Scientist: The target is a tetratricopeptide repeat protein from Acinetobacter.

Target sequence: SEPDPMLAIEYYQKAVKENFYPAINNLADIYENGSGVEQNINKAVELYNIAAEQGIAAAEWSLGLLYFNGDLVDQNIPLAQYWLQKAEANGWFPAQDLLISIDENYQKI

Starting minibinder: MTEEEKAESTLERLKQKFELAKKYIEKEPKDEQVRDALQAAKELIKNILEKNPQPKEIKEEYKKIIEEIEELLSQ

Predicted complex (target, then binder):
């Protein structure tokens, strides 16, 4: 196993070049949260999209939350719902509660 | 936004993610995707504590989250 998924940006940058999508998601988390680097939401979203388009449920979940919360990017409930549904379809079941909340509070029919 | 407000915002986003995952894993403790995400969250938070300046109250909140993650993963 990897010694620490957050220890080396250089390691994750190599994974991006090699299309290792779970590591791309971890790099996106680093930039979203400024974990040991300056926060960079544009870079985080770029990386999340790369991983999410390849079915990495954690990345789909993270995009769903970003667009649901709207604090780092402009809120976009339809896009949040889209990504949360994909995360659930890929086995990320924590998305279920948020999807129910969206149906109850933001969008009906 | 002040540095304290930024630190609080980051903590609140990470708490939201953690609480949603915690609710699920308490019922499904062997779910590998959620366990992997919790381990990654723990290491991300440890790196914040090691390298990002934080107000004392926020540091304590992060330590509590790490302890809860460790407890959940020990199951």
């Amino acid at each position: 196993s990897e010694p620490d998924p957050m220890l080396a940006i250089e390691y994750y940058q190599k994974a991006v070049k090699e299309n290792f999508y779970p590591a791309i998601n971890n790099l996106a988390d680093i930039y979203e949260n400024g974990s040991g680097v300056e926060q960079n939401i544009n870079k985080a979203v770029e990386l999340y999209n790369i991983a999410a388009e390849q079915g990495i449920a954690a990345a789909e979940w993270s995009l769903g939350l970003l667009y649901f919360n709207g604090d780092l990017v402009d809120q976009n409930i339809p896009l949040a719902q889209y990504w949360l549904q994909k995360a659930e379809a890929n086995g990320w079941f924590p998305a279920q509660d948020l999807l129910i909340s969206i149906d109850e509070n933001y969008q009906k029919i | 936004m002040t540095e304290e407000e930024k630190a609080e915002s980051t903590l609140e986003r990470l708490k939201q993610k953690f609480e949603l995952a915690k609710k699920y894993i308490e019922k499904e403790p062997k779910d590998e995707q959620v366990r992997d995400a919790l381990q990654a969250a723990k290491e991300l938070i440890k790196n914040i504590l090691e390298k990002n300046p934080q107000p004392k109250e926020i540091k304590e909140e992060y330590k509590k989250i790490i302890e809860e993650i460790e407890e959940l993963l020990s199951q």

Colleague: All structures and binding effects here are model predictions, so experiments might show something different.

Scientist: The binder's K17, on helix 1, forms salt bridges with target D29 and E32, hydrogen-bonds to S62 and lies against L65. In your opinion, does K17Y push affinity up or down?

Colleague: Far down, by prediction, with no reliable binding arrangement. Tyrosine probably cannot replace a positive charge between two acidic side chains.

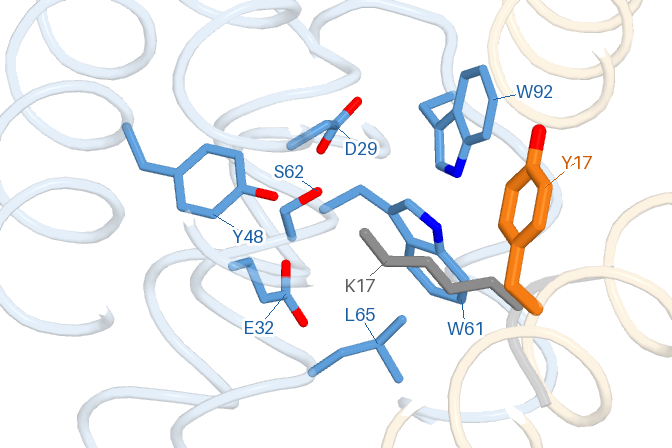
K17Y overlaid on the earlier pose, with the old side chain gray, the new one orange and target residues, including D29, E32 and S62, blue. The close-ups each come from a single predicted structure, whose polar contacts are dashed; some don't hold up in repeat predictions, and the text doesn't count them.

Scientist: The binder's A41, on helix 2, has no steady target contact. After A41S, does it bind more or less avidly?

Colleague: More avidly, the model suggests, so A41S is carried forward. Serine makes no steady contact either. An unfavorable approach between binder E43 and target D4, both negative, disappears, which may help indirectly.

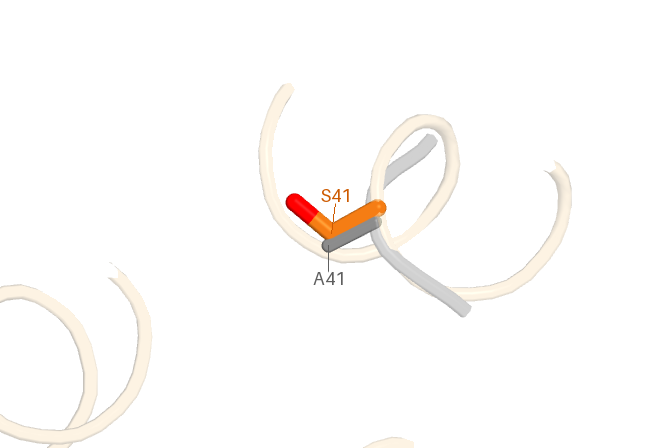
A41S, with no target residue close enough to draw.

Scientist: Binder K51, on helix 2, touches target P5 and G36, while the binder's loop residue N52 hydrogen-bonds to the backbone of target G34 and G36. I'm curious whether K51Y+N52Y holds the target more firmly than the best design so far.

Colleague: No, it is predicted to hold far less firmly, and no convincing complex emerges. Two bulky rings may fit poorly against this glycine-rich target loop, though their effects cannot be separated.

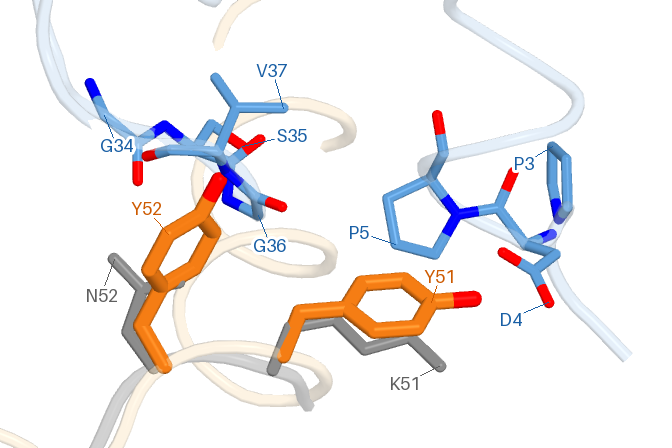
K51Y+N52Y overlaid on the earlier pose, near target P5, G34, S35 and G36.

Scientist: Binder Q33, on helix 2, hydrogen-bonds to the target's N90 backbone and rests against W92. True or false: Q33L makes a weaker binder.

Colleague: True, predicted binding becomes much weaker, and the binder's placement is uncertain. Losing the hydrogen bond may be costly in this particular sequence.

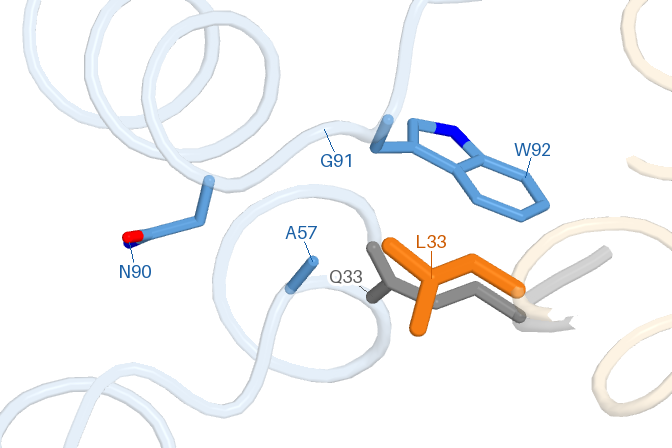
Q33L beside target N90, G91 and W92.

Scientist: On helix 1, binder R13 forms salt bridges with target E32 and D71, hydrogen-bonds to N33 and the E32 backbone, and touches L72. Binder Q16 hydrogen-bonds to target N69. Would you say R13I+Q16G moves affinity up or down?

Colleague: Sharply down in the model, with no dependable pose. Both edits remove polar groups, and glycine can loosen a helix, so either could be responsible.

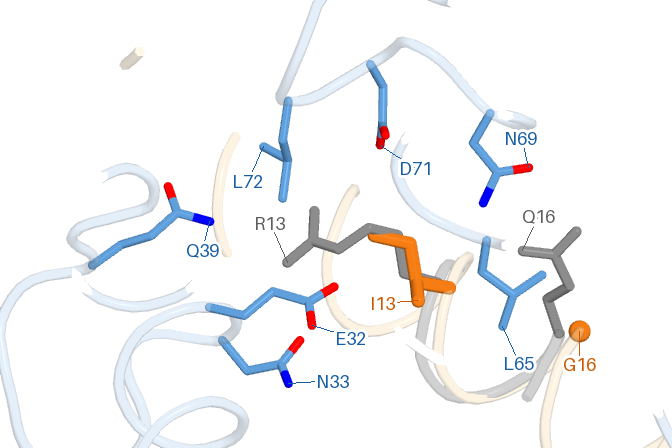
R13I+Q16G overlaid on the earlier pose, near target E32, N33, N69 and D71.

Scientist: Binder L14, on helix 1, sits against target N33. After L14Y, is binding more or less avid?

Colleague: Much less avid, by prediction. Tyrosine gains hydrogen bonds to target D29 and N33, but binder R13 loses its bond to the target's E32 backbone, and binder Q33 and L44 lose their packing against target W92 and N33, respectively. The larger ring seems to disturb the surrounding fit.

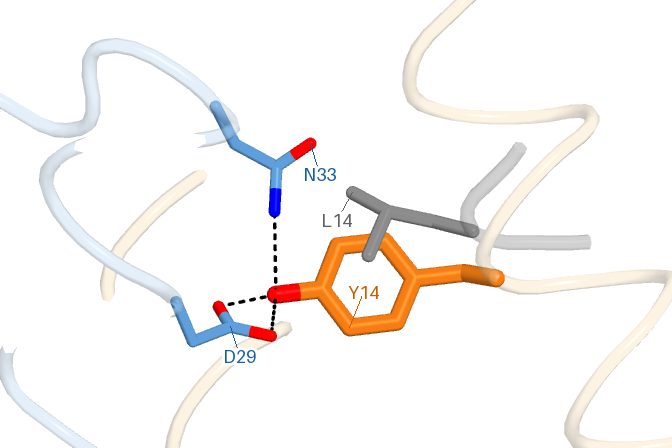
L14Y beside target D29 and N33.

Scientist: Binder Y24, on helix 1, lies against target F93 and P94. Does Y24W leave the target bound more firmly than the best design so far does?

Colleague: No, about as firmly in the model, so this step is not kept. Tryptophan touches the same residues, suggesting that either aromatic ring suits this nonpolar patch.

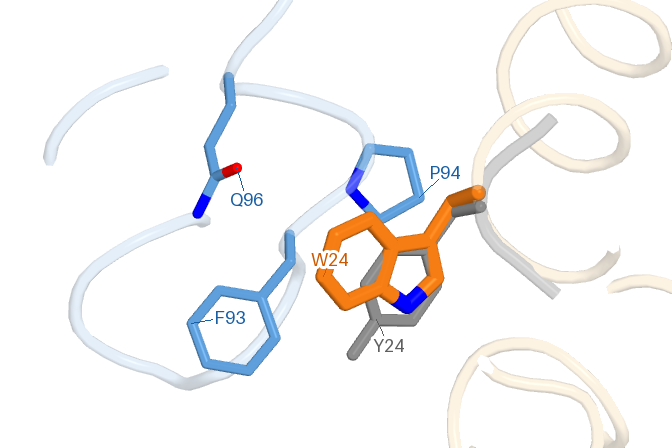
Y24W beside target F93, P94 and Q96.

Scientist: Y24W+Q33L changes both the binder's tyrosine against target F93 and P94 and its glutamine against target N90 and W92. True or false: the pair weakens binding.

Colleague: False, predicted binding strengthens, and both edits join A41S. Binder W24 keeps the F93 and P94 contacts, while L33 nestles against target G91 and W92. Neither edit helps alone, so they may settle together around this nonpolar region. The contacts do not fully explain that dependence.

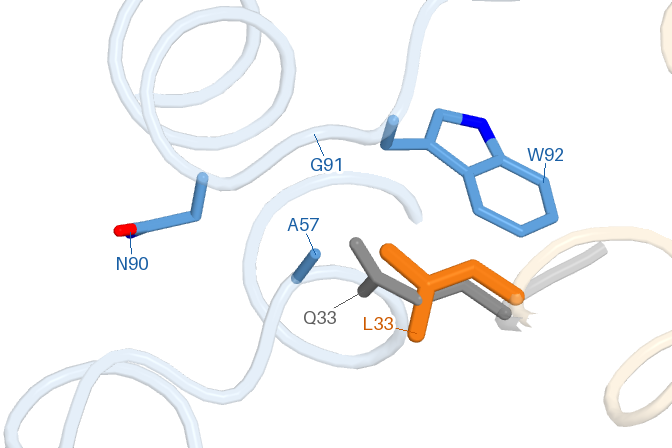
The Q33L edit of this pair, beside target N90, G91 and W92.

Scientist: Binder L20, on helix 1, touches target W61, and binder W24 covers target F93 and P94. What is your view of L20G+W24K: affinity up or down?

Colleague: Far down, the prediction says, and the binder finds no clear position. The pair probably strips away hydrophobic packing, and glycine may also destabilize the helix.

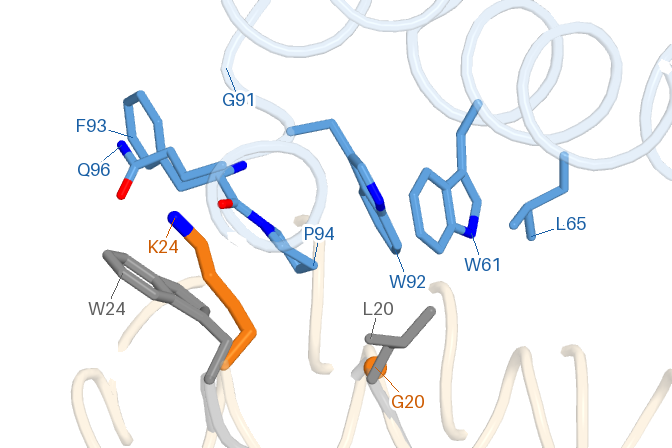
L20G+W24K overlaid on the earlier pose, near target W61, F93 and P94.

Scientist: Binder Q16 hydrogen-bonds to target N69. With Q16M, does it bind more or less avidly?

Colleague: Far less avidly, as modelled, with no trustworthy pose. Methionine is similar in length but lacks the amide, which suggests that the hydrogen bond matters.

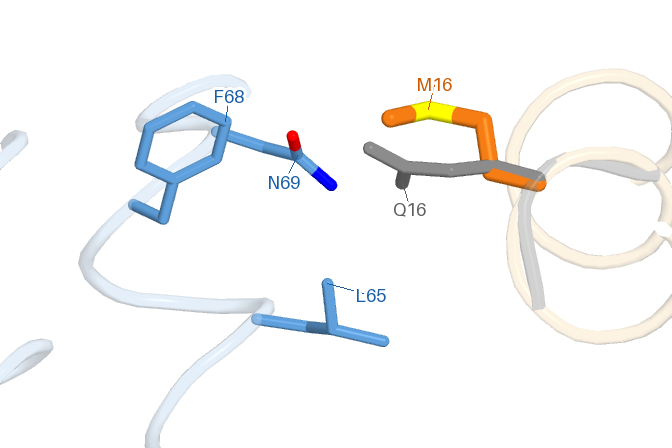
Q16M overlaid on the earlier pose, near target L65, F68 and N69.

Scientist: L14A shortens the binder's leucine that touches target N33. I wonder whether it grips more firmly than the best design so far.

Colleague: No, the expected grip is far weaker, and the docking is unresolved. Since tyrosine also fares badly, this position seems to need something of leucine's size and shape.

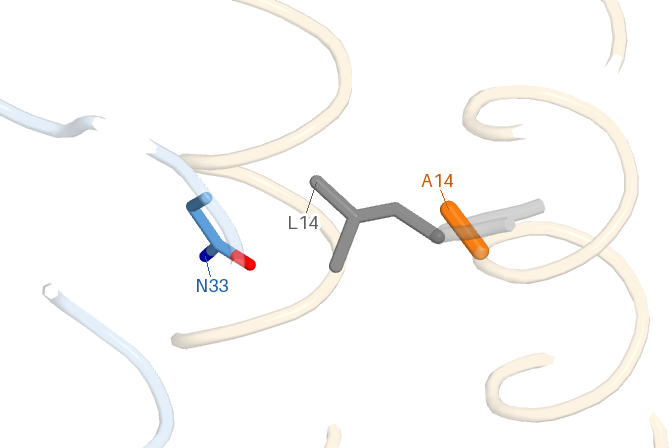
L14A beside target N33.

Scientist: Binder R13 still engages target E32, N33, D71 and L72. True or false: R13V makes a weaker binder.

Colleague: True, far weaker by prediction, with no well-defined complex. This step changes the arginine alone, and valine presumably lacks the reach and charge to bridge the two target acids.

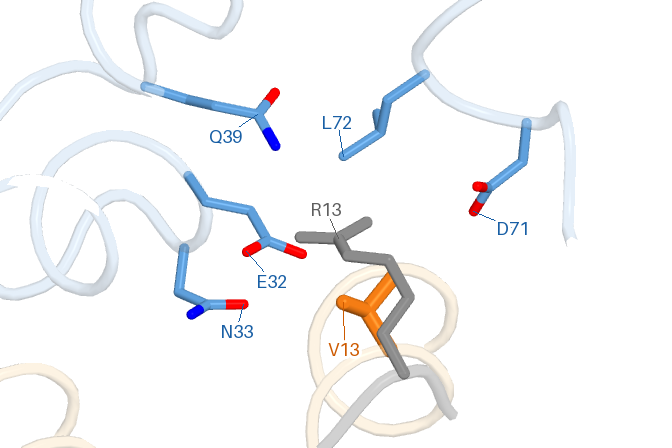
R13V overlaid on the earlier pose, near target E32, N33, D71 and L72.

Scientist: Binder N52 hydrogen-bonds to the backbone of target G34 and G36. Do you think N52I sends affinity up or down?

Colleague: Steeply down, as computed, and no pose is convincing. Isoleucine's side chain cannot form hydrogen bonds, so the binder likely loses an anchor on that loop.

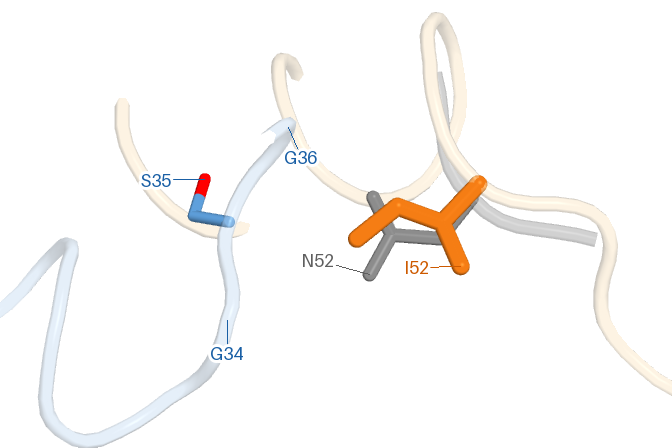
N52I overlaid on the earlier pose, near target G34, S35 and G36.

Scientist: On helix 2, binder I48 touches target S35, and binder K51 touches target G36. After I48F+K51Q, is binding more or less avid?

Colleague: Much less avid in the model, which cannot place the binder reliably. Phenylalanine may crowd the loop, or the lysine may be missed; this step cannot tell which.

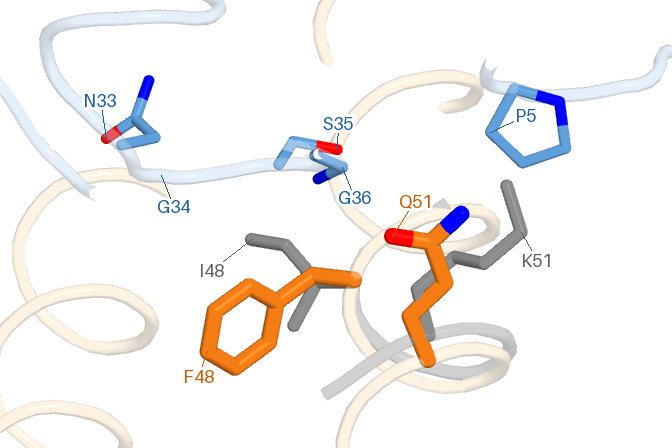
I48F+K51Q beside target P5, S35 and G36.

Scientist: R13F+L33Y replaces the binder's arginine between target E32 and D71 and its leucine against target G91 and W92. I'd like to know whether it binds more firmly than the best design so far.

Colleague: No, far less firmly by prediction, with no settled arrangement. Losing the salt bridges could suffice, given R13V, so the tyrosine's own effect is unknown.

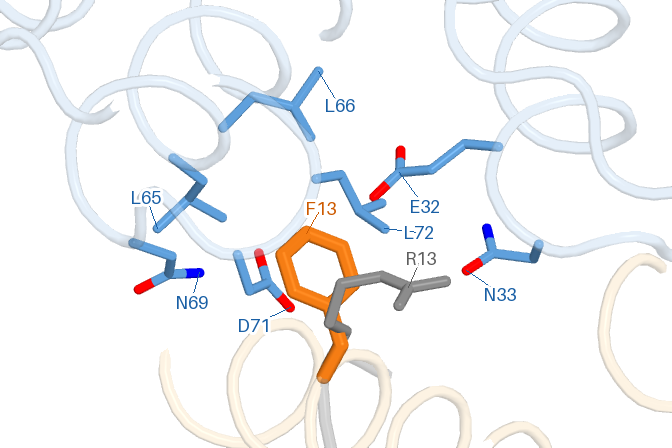
The R13F edit overlaid on the earlier pose, near target E32, N33, D71 and L72.

Scientist: Binder L20 rests against target W61. True or false: L20I weakens binding.

Colleague: False, modelled binding strengthens, and L20I is kept. Isoleucine still meets W61, while binder K23 stops packing against target D97 but retains their salt bridge. The different branching may fit the ring better, though the contacts show no clear cause.

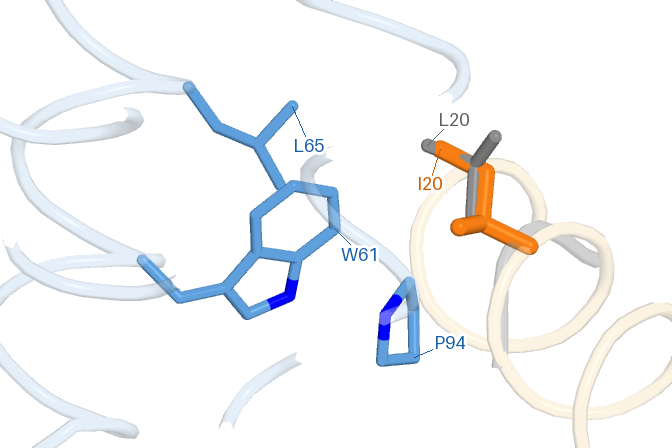
L20I beside target W61, L65 and P94.

Scientist: Which design is best overall?

Colleague: The one carrying L20I+Y24W+Q33L+A41S. It is predicted to bind far better than the starting design, with a confidently modelled interface.

Final sequence: MTEEEKAESTLERLKQKFEIAKKWIEKEPKDELVRDALQASKELIKNILEKNPQPKEIKEEYKKIIEEIEELLSQ

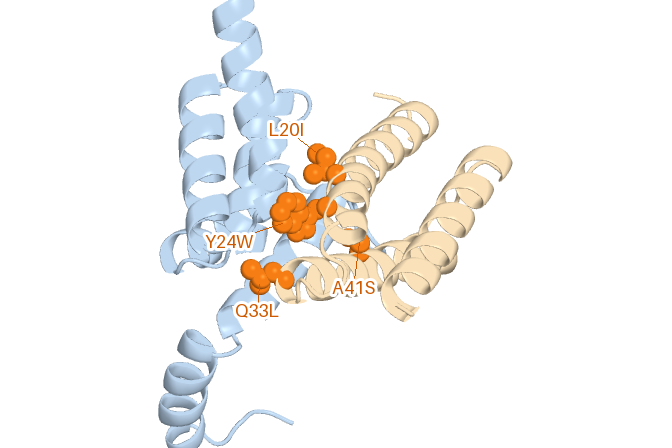
The final complex, with the target pale blue, the binder pale orange and the side chains changed by L20I+Y24W+Q33L+A41S as orange spheres.

Scientist: What does this target want from a binder?

Colleague: On binder helix 1, the predictions favor long, positive R13 and K17 facing target D29, E32 and D71, with leucine at 14 against target N33 and an amide at 16 for target N69. Around target W61, W92, F93 and P94, they favor hydrophobic binder side chains: isoleucine at 20, and tryptophan at 24 together with leucine at 33. Binder N52 supplies hydrogen bonds to the target's G34 to G36 loop, while binder S41 seems to help indirectly.

They argue against removing those positive charges or the amides at binder positions 16 and 52, making 14 much larger or smaller, or using L33 without W24. Bulky rings beside the target's glycine-rich loop and the loss of hydrophobic side chains at binder positions 20 and 24 also look unfavorable, although that evidence comes only from paired edits.